# Mutations at the interface of a nanobody with Aeromonas YfhG

Target, the YfhG lipoprotein from Aeromonas: MLCTSLLLGGCSLLGGVNTEPTPAMLAARQSDSLQALLLRMQYGNWLLGSRPQQRDQERQRLRGQSDLDNRLNLAMVNSHPDEPVARRKAALDTIEDLLPEASLDEQAYLRSWLSLSHAQLEASPATAEVRRLQARIRDLEAKIAKLTVIDDQINQRSQSGPSQPGT

Starting binder, a nanobody (VHH): QVQLVESGGGLVQPGGSLRLSCAASGFTLDRYIMTWVRQAPGKGPEWIATIMFGDTKKYADSTKGRFTISRDNAKNTLYLQMTSLKPEDTALYYCARALILSSDLLLLLYRGPGTQVTVSS

The site is largely helical. In the starting model, the binder's CDR1 reaches target Leu39, Gln42 and the charged Arg61, Asp67 and Asp69. CDR2 lies against target Tyr43 and Trp46, while CDR3 extends across target Gln35, Leu38, Met25 and Leu13. Numbering is sequential along each chain and follows no antibody scheme.

All structures and effects on binding are computed, not measured. Each step mutates the best design so far, called the reference, and is compared with it.

## The CDR2 tip and the CDR3 leucines

Step 1 combines Phe53→Arg in CDR2 with Ser102→Asn in CDR3 and gives a large predicted loss. Binder Phe53 originally rests against target Leu39, Gln42, Tyr43 and Trp46, whereas Ser102 has no stable partner. The variant cannot be placed reliably. A charge may suit this mostly nonpolar patch poorly, although the two mutations are not separated.

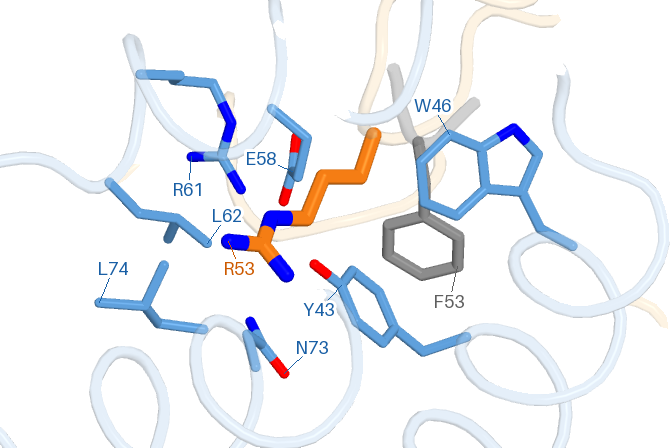
Phe53→Arg near target Tyr43, Trp46, Glu58 and Arg61, with the old side chain gray, the new one orange and target residues blue. Only one of the repeated predictions is pictured each time, with dashes for its possible hydrogen bonds; a bond that most other predictions lack is treated as absent in the text.

Step 2, Phe53→Tyr with Leu106→Ser, is predicted to bind much worse. It adds a hydroxyl to the CDR2 ring and removes a CDR3 leucine that lies against target Leu13. No dependable binding geometry emerges, and either increase in polarity could be responsible.

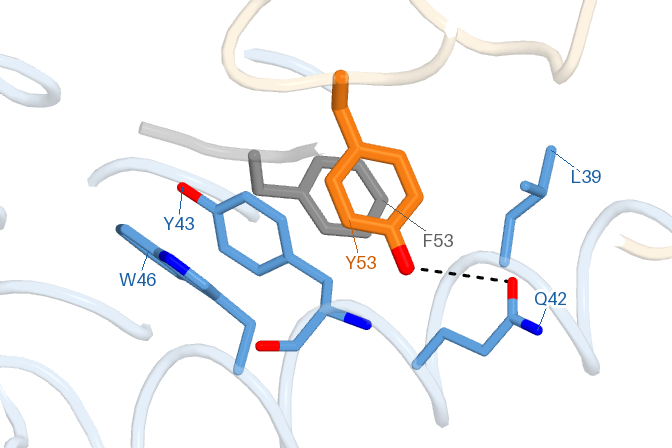
Phe53→Tyr beside target Leu39, Gln42, Tyr43 and Trp46.

In step 3, Leu99→Val and Leu108→Gly, both in CDR3, produce a large predicted loss. Binder Leu99 spans target Gln35, Leu38 and Leu39, but the shorter valine keeps only Leu38. Gly108 merely grazes the target and may loosen the loop. The binder shifts, separating its Phe53 from target Leu39 and its Leu106 from target Leu13.

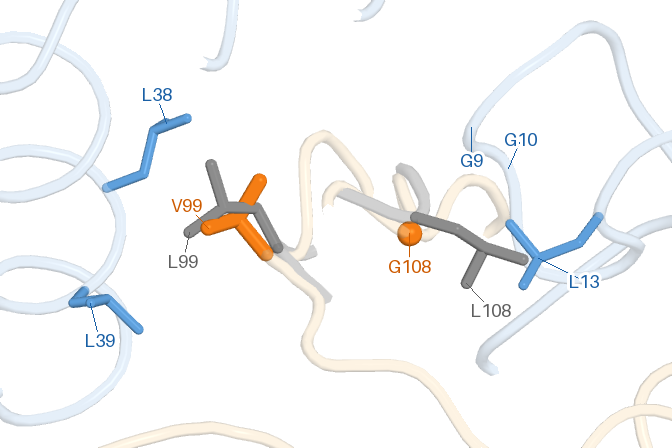
Leu99→Val and Leu108→Gly with target Leu13, Leu38 and Leu39.

Step 4 pairs Gly54→Tyr in CDR2 with Leu106→Lys, and predicted binding is much worse. Binder Gly54 sits close to target Trp46 and Glu58, where a ring may not fit, and lysine puts a charge at a position that contacts target Leu13. Both explanations are tentative because the variant has no reliable pose.

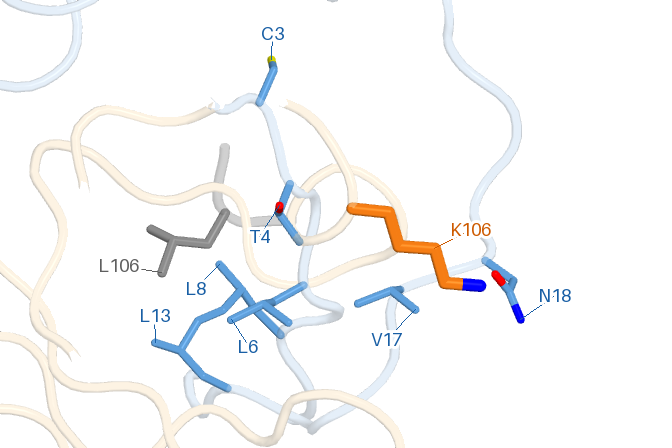
Leu106→Lys near target Leu8, Leu13, Val17 and Asn18.

Step 5 introduces Leu99→Ile and Ile100→Leu, for a predicted loss. Like valine, binder Ile99 retains packing only with target Leu38. Binder Leu100 keeps the backbone hydrogen bond to target Gln42 but loses the packing there, and the pose moves. Since these residues are isomers, side-chain shape appears to matter beyond hydrophobicity.

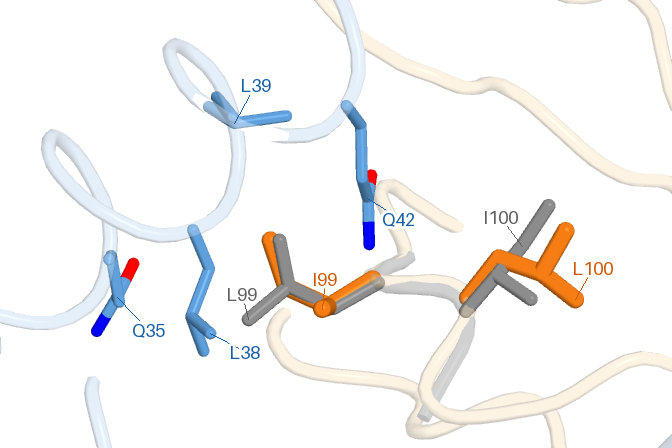
Leu99→Ile and Ile100→Leu with target Gln35, Leu38, Leu39 and Gln42.

Step 6 introduces Leu105→Ser and Leu108→Val, for a predicted gain. Neither CDR3 leucine has a firm contact to give up. In the shifted pose, binder Ser105 brushes target Leu13, and the Val108 backbone forms a hydrogen bond to target Arg29. That bond may outweigh the packing lost by binder Ile100 and Leu106. Both mutations enter the reference.

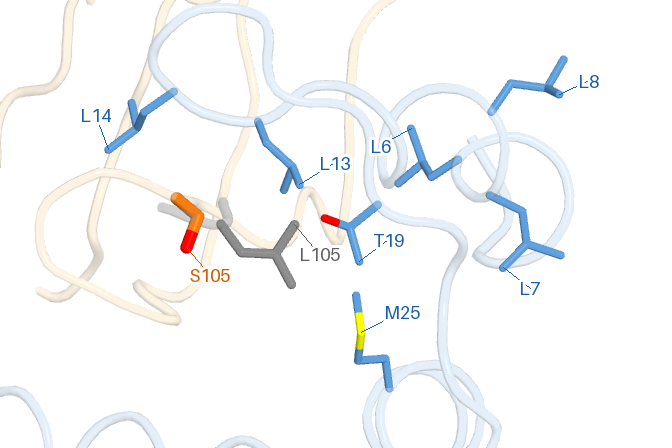
Leu105→Ser near target Leu13, Leu14, Thr19 and Met25.

## CDR1 at target Arg61, and the CDR3 flank

Step 7, Asp30→Ser in CDR1 with Leu107→Phe in CDR3, is predicted to bind worse. Binder Asp30 holds target Arg61 through a salt bridge, packing and a backbone hydrogen bond, while serine hardly reaches it. Binder Phe107 meets target Met25 just as leucine does. The pose shifts and binder Arg31 loses its salt bridge to target Asp67, so weaker charge pairing may contribute.

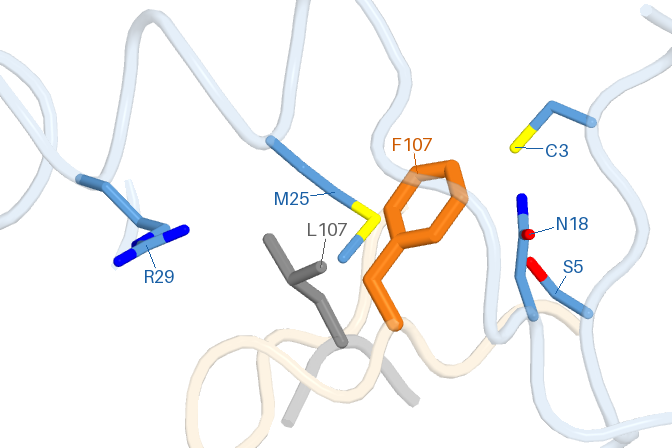
Leu107→Phe near target Asn18, Met25 and Arg29.

In step 8, Asp30→Ser accompanies Met52→Leu in CDR2, and the result is a predicted loss. Binder Ser30 makes a hydrogen bond to target Arg61 in place of aspartate's fuller engagement. Binder Leu52 lacks methionine's light contact with target Trp46. Either reduction could matter as the binder repositions.

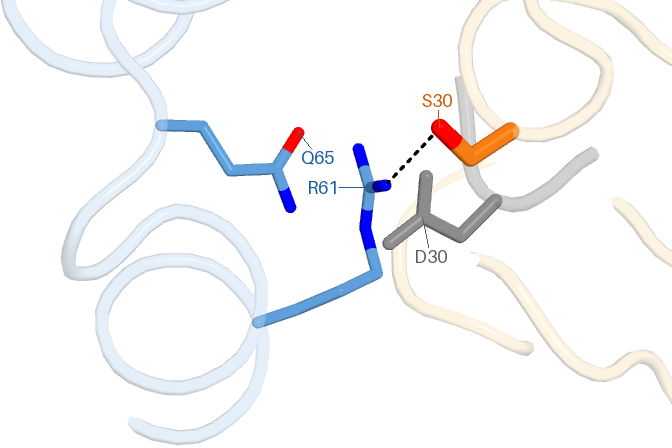
Asp30→Ser beside target Arg61 and Gln65.

With Leu99→Tyr and Ser105→Ile, step 9 is predicted to bind worse. Binder Tyr99 hydrogen-bonds to target Gln35 and lies against Leu38 and Gln42, but gives up Leu39. Binder Ile105 reaches target Leu7. Other contacts form as the pose changes, although binder Leu101 leaves target Met25. The additions apparently do not make up for the lost nonpolar packing.

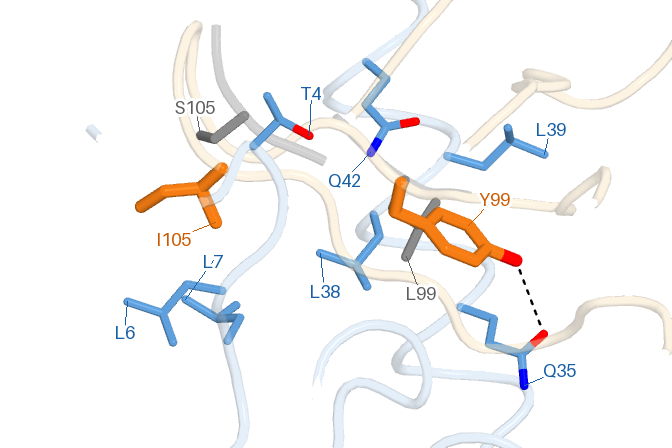
Leu99→Tyr and Ser105→Ile with target Leu7, Gln35, Leu38, Leu39 and Gln42.

With Asp30→Ser and Leu106→Val, step 10 is predicted to bind better and becomes the reference. Here binder Ser30 preserves the packing and backbone hydrogen bond with target Arg61, without the salt bridge. Binder position 106 exchanges a faint contact with target Leu13 for one with Val17.

The pose adjusts so that binder Ile33 meets target Leu39, Ile100 regains packing with target Gln42, and Arg97 hydrogen-bonds to target Gln35. Steps 7 and 8 place Ser30 in the same reference with the opposite outcome, so the partner mutation appears decisive, perhaps through how the binder sits.

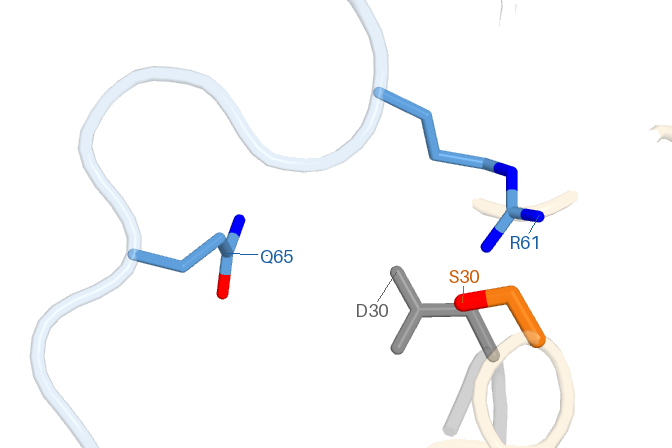
Asp30→Ser with target Arg61 and Gln65.

## The helical face from target Leu38 to Trp46

Step 11 combines Phe53→Tyr with Ser102→Tyr and brings a large predicted loss. Binder Tyr53 gains a hydrogen bond to target Gln42 but loses Leu39, and Tyr102 finds no lasting partner. In the altered pose, binder Ser30 releases target Arg61 and Ile33 leaves target Leu39. Together with step 2, this suggests that a hydroxyl at position 53 is unfavorable, though neither step isolates it.

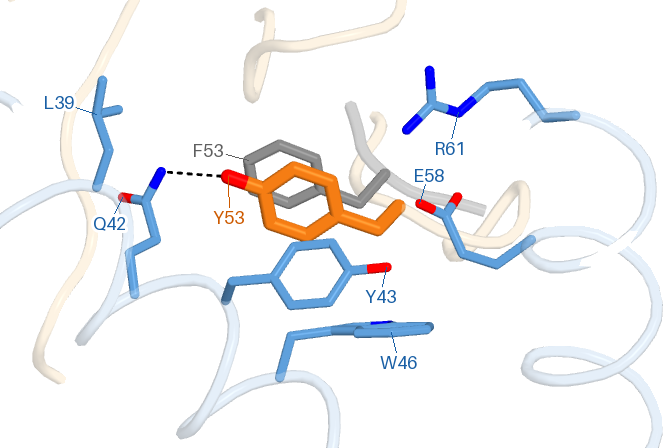
Phe53→Tyr among target Leu39, Gln42, Tyr43, Trp46 and Glu58.

Step 12, Leu99→Ile with Ser105→Gln, is predicted to bind much worse. Binder Leu99 now nestles against target Leu38, Leu39 and Gln42, whereas isoleucine only skims Leu38 and Gln42. Binder Gln105 loses serine's contact with target Asn18. Binder Ile100 and Leu101 also lose packing, and Ser30 its backbone hydrogen bond, suggesting that the disturbance spreads.

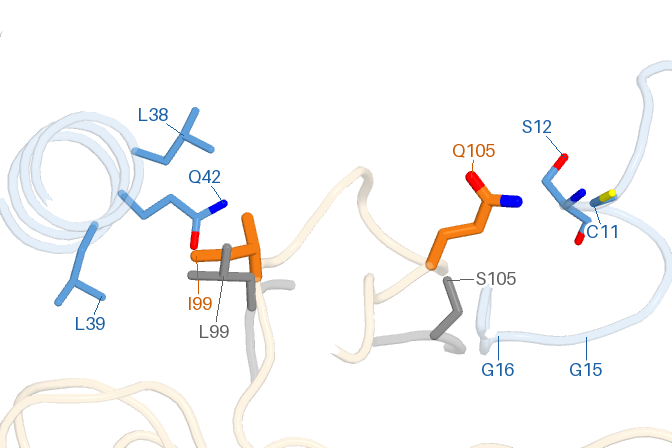
Ser105→Gln and Leu99→Ile with target Ser12, Gly15, Gly16, Leu38, Leu39 and Gln42.

In step 13, Gly54→Asn and Leu99→Ile lead to a large predicted loss. Binder Asn54 adds packing against target Trp46 and Glu58, but its neighbor Phe53 loses the backbone hydrogen bond to Trp46. Binder Ile99 again misses target Leu39, and Ser30 disengages from target Arg61 as the pose moves. Glycine may help the CDR2 turn, although Ile99 alone could explain the result.

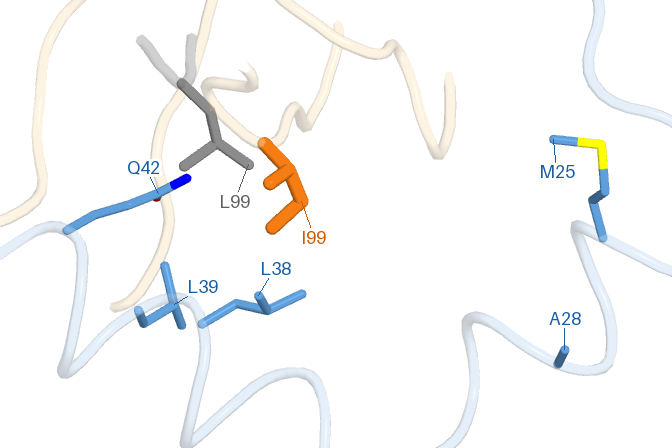
Leu99→Ile near target Met25, Leu38, Leu39 and Gln42.

In step 14, Ser30→Gly and Phe53→Trp lead to a predicted gain, and both are carried forward. Binder Gly30 keeps the backbone hydrogen bond to target Arg61, which needs no side chain. Binder Trp53 retains all of phenylalanine's contacts and extends to target Glu58, while Thr56 replaces Met52 in packing against target Trp46. The larger ring plausibly covers the patch better, but its effect is not separated from that of Gly30.

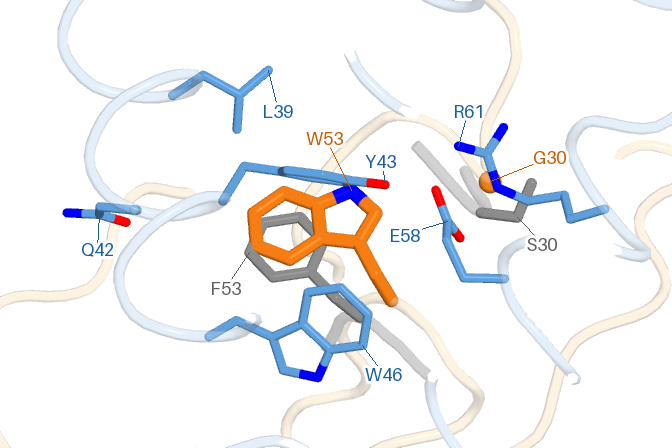
Phe53→Trp and Ser30→Gly with target Leu39, Gln42, Tyr43, Trp46, Glu58 and Arg61.

Step 15 pairs Leu99→Val with Leu107→Thr and is predicted to bind worse. Binder Leu99 contacts target Met25, Leu38, Leu39 and Gln42 in the reference, while valine keeps only a glancing contact with Gln42. Binder position 107 trades target Met25 for Asn18. The shifted binder gains backbone hydrogen bonds from its Asp104 to target Gly15 and Gly16, but its Ile33, Ile100 and Leu101 lose packing, which seems the greater cost.

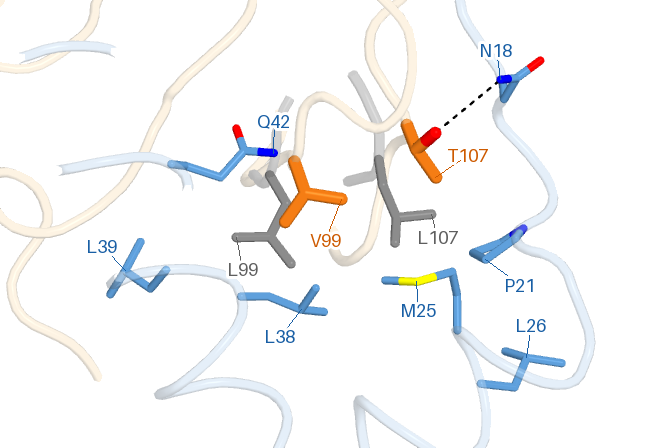
Leu107→Thr and Leu99→Val with target Asn18, Met25, Leu38, Leu39 and Gln42.

## The interface as a whole

The best design overall comes from step 14: QVQLVESGGGLVQPGGSLRLSCAASGFTLGRYIMTWVRQAPGKGPEWIATIMWGDTKKYADSTKGRFTISRDNAKNTLYLQMTSLKPEDTALYYCARALILSSDSVLVLYRGPGTQVTVSS

It carries Asp30→Gly, Phe53→Trp, Leu105→Ser, Leu106→Val and Leu108→Val. It is predicted to bind much better than the starting nanobody, and its interface is modelled with confidence.

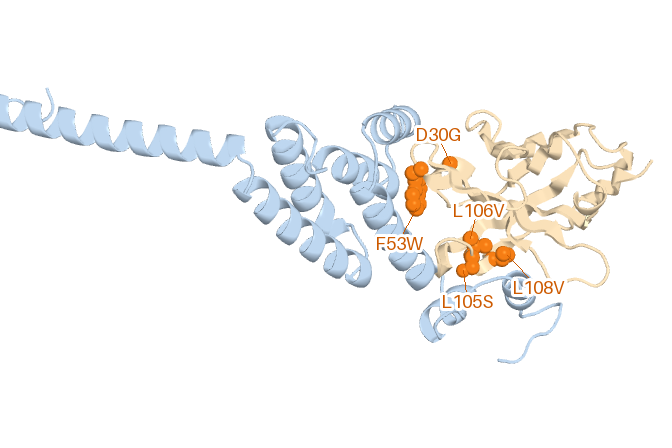
The whole final complex, with the target pale blue, the binder pale orange and side chains that differ from the start as orange spheres.

The predictions favor a binder that covers target Leu39 and Gln42 from all three loops. This means a large aromatic at binder position 53, tryptophan in the best design, and leucine at 99, supported by Tyr32, Ile33 and Ile100. Binder Leu101 and Leu107 add nonpolar contact with target Met25. Backbone hydrogen bonds join binder positions 30, 53, 100 and 108 to target Arg61, Trp46, Gln42 and Arg29, respectively, and binder Arg31 pairs with target Asp69. Position 30 can be small and uncharged where its backbone bond survives.

The predictions disfavor arginine or tyrosine at binder position 53, β-branched residues or tyrosine at 99, larger residues in place of Gly54, and serine or lysine at 106. These preferences are inferred from paired mutations. Across the steps, new peripheral contacts do not rescue predicted binding when packing around target Leu39 is lost.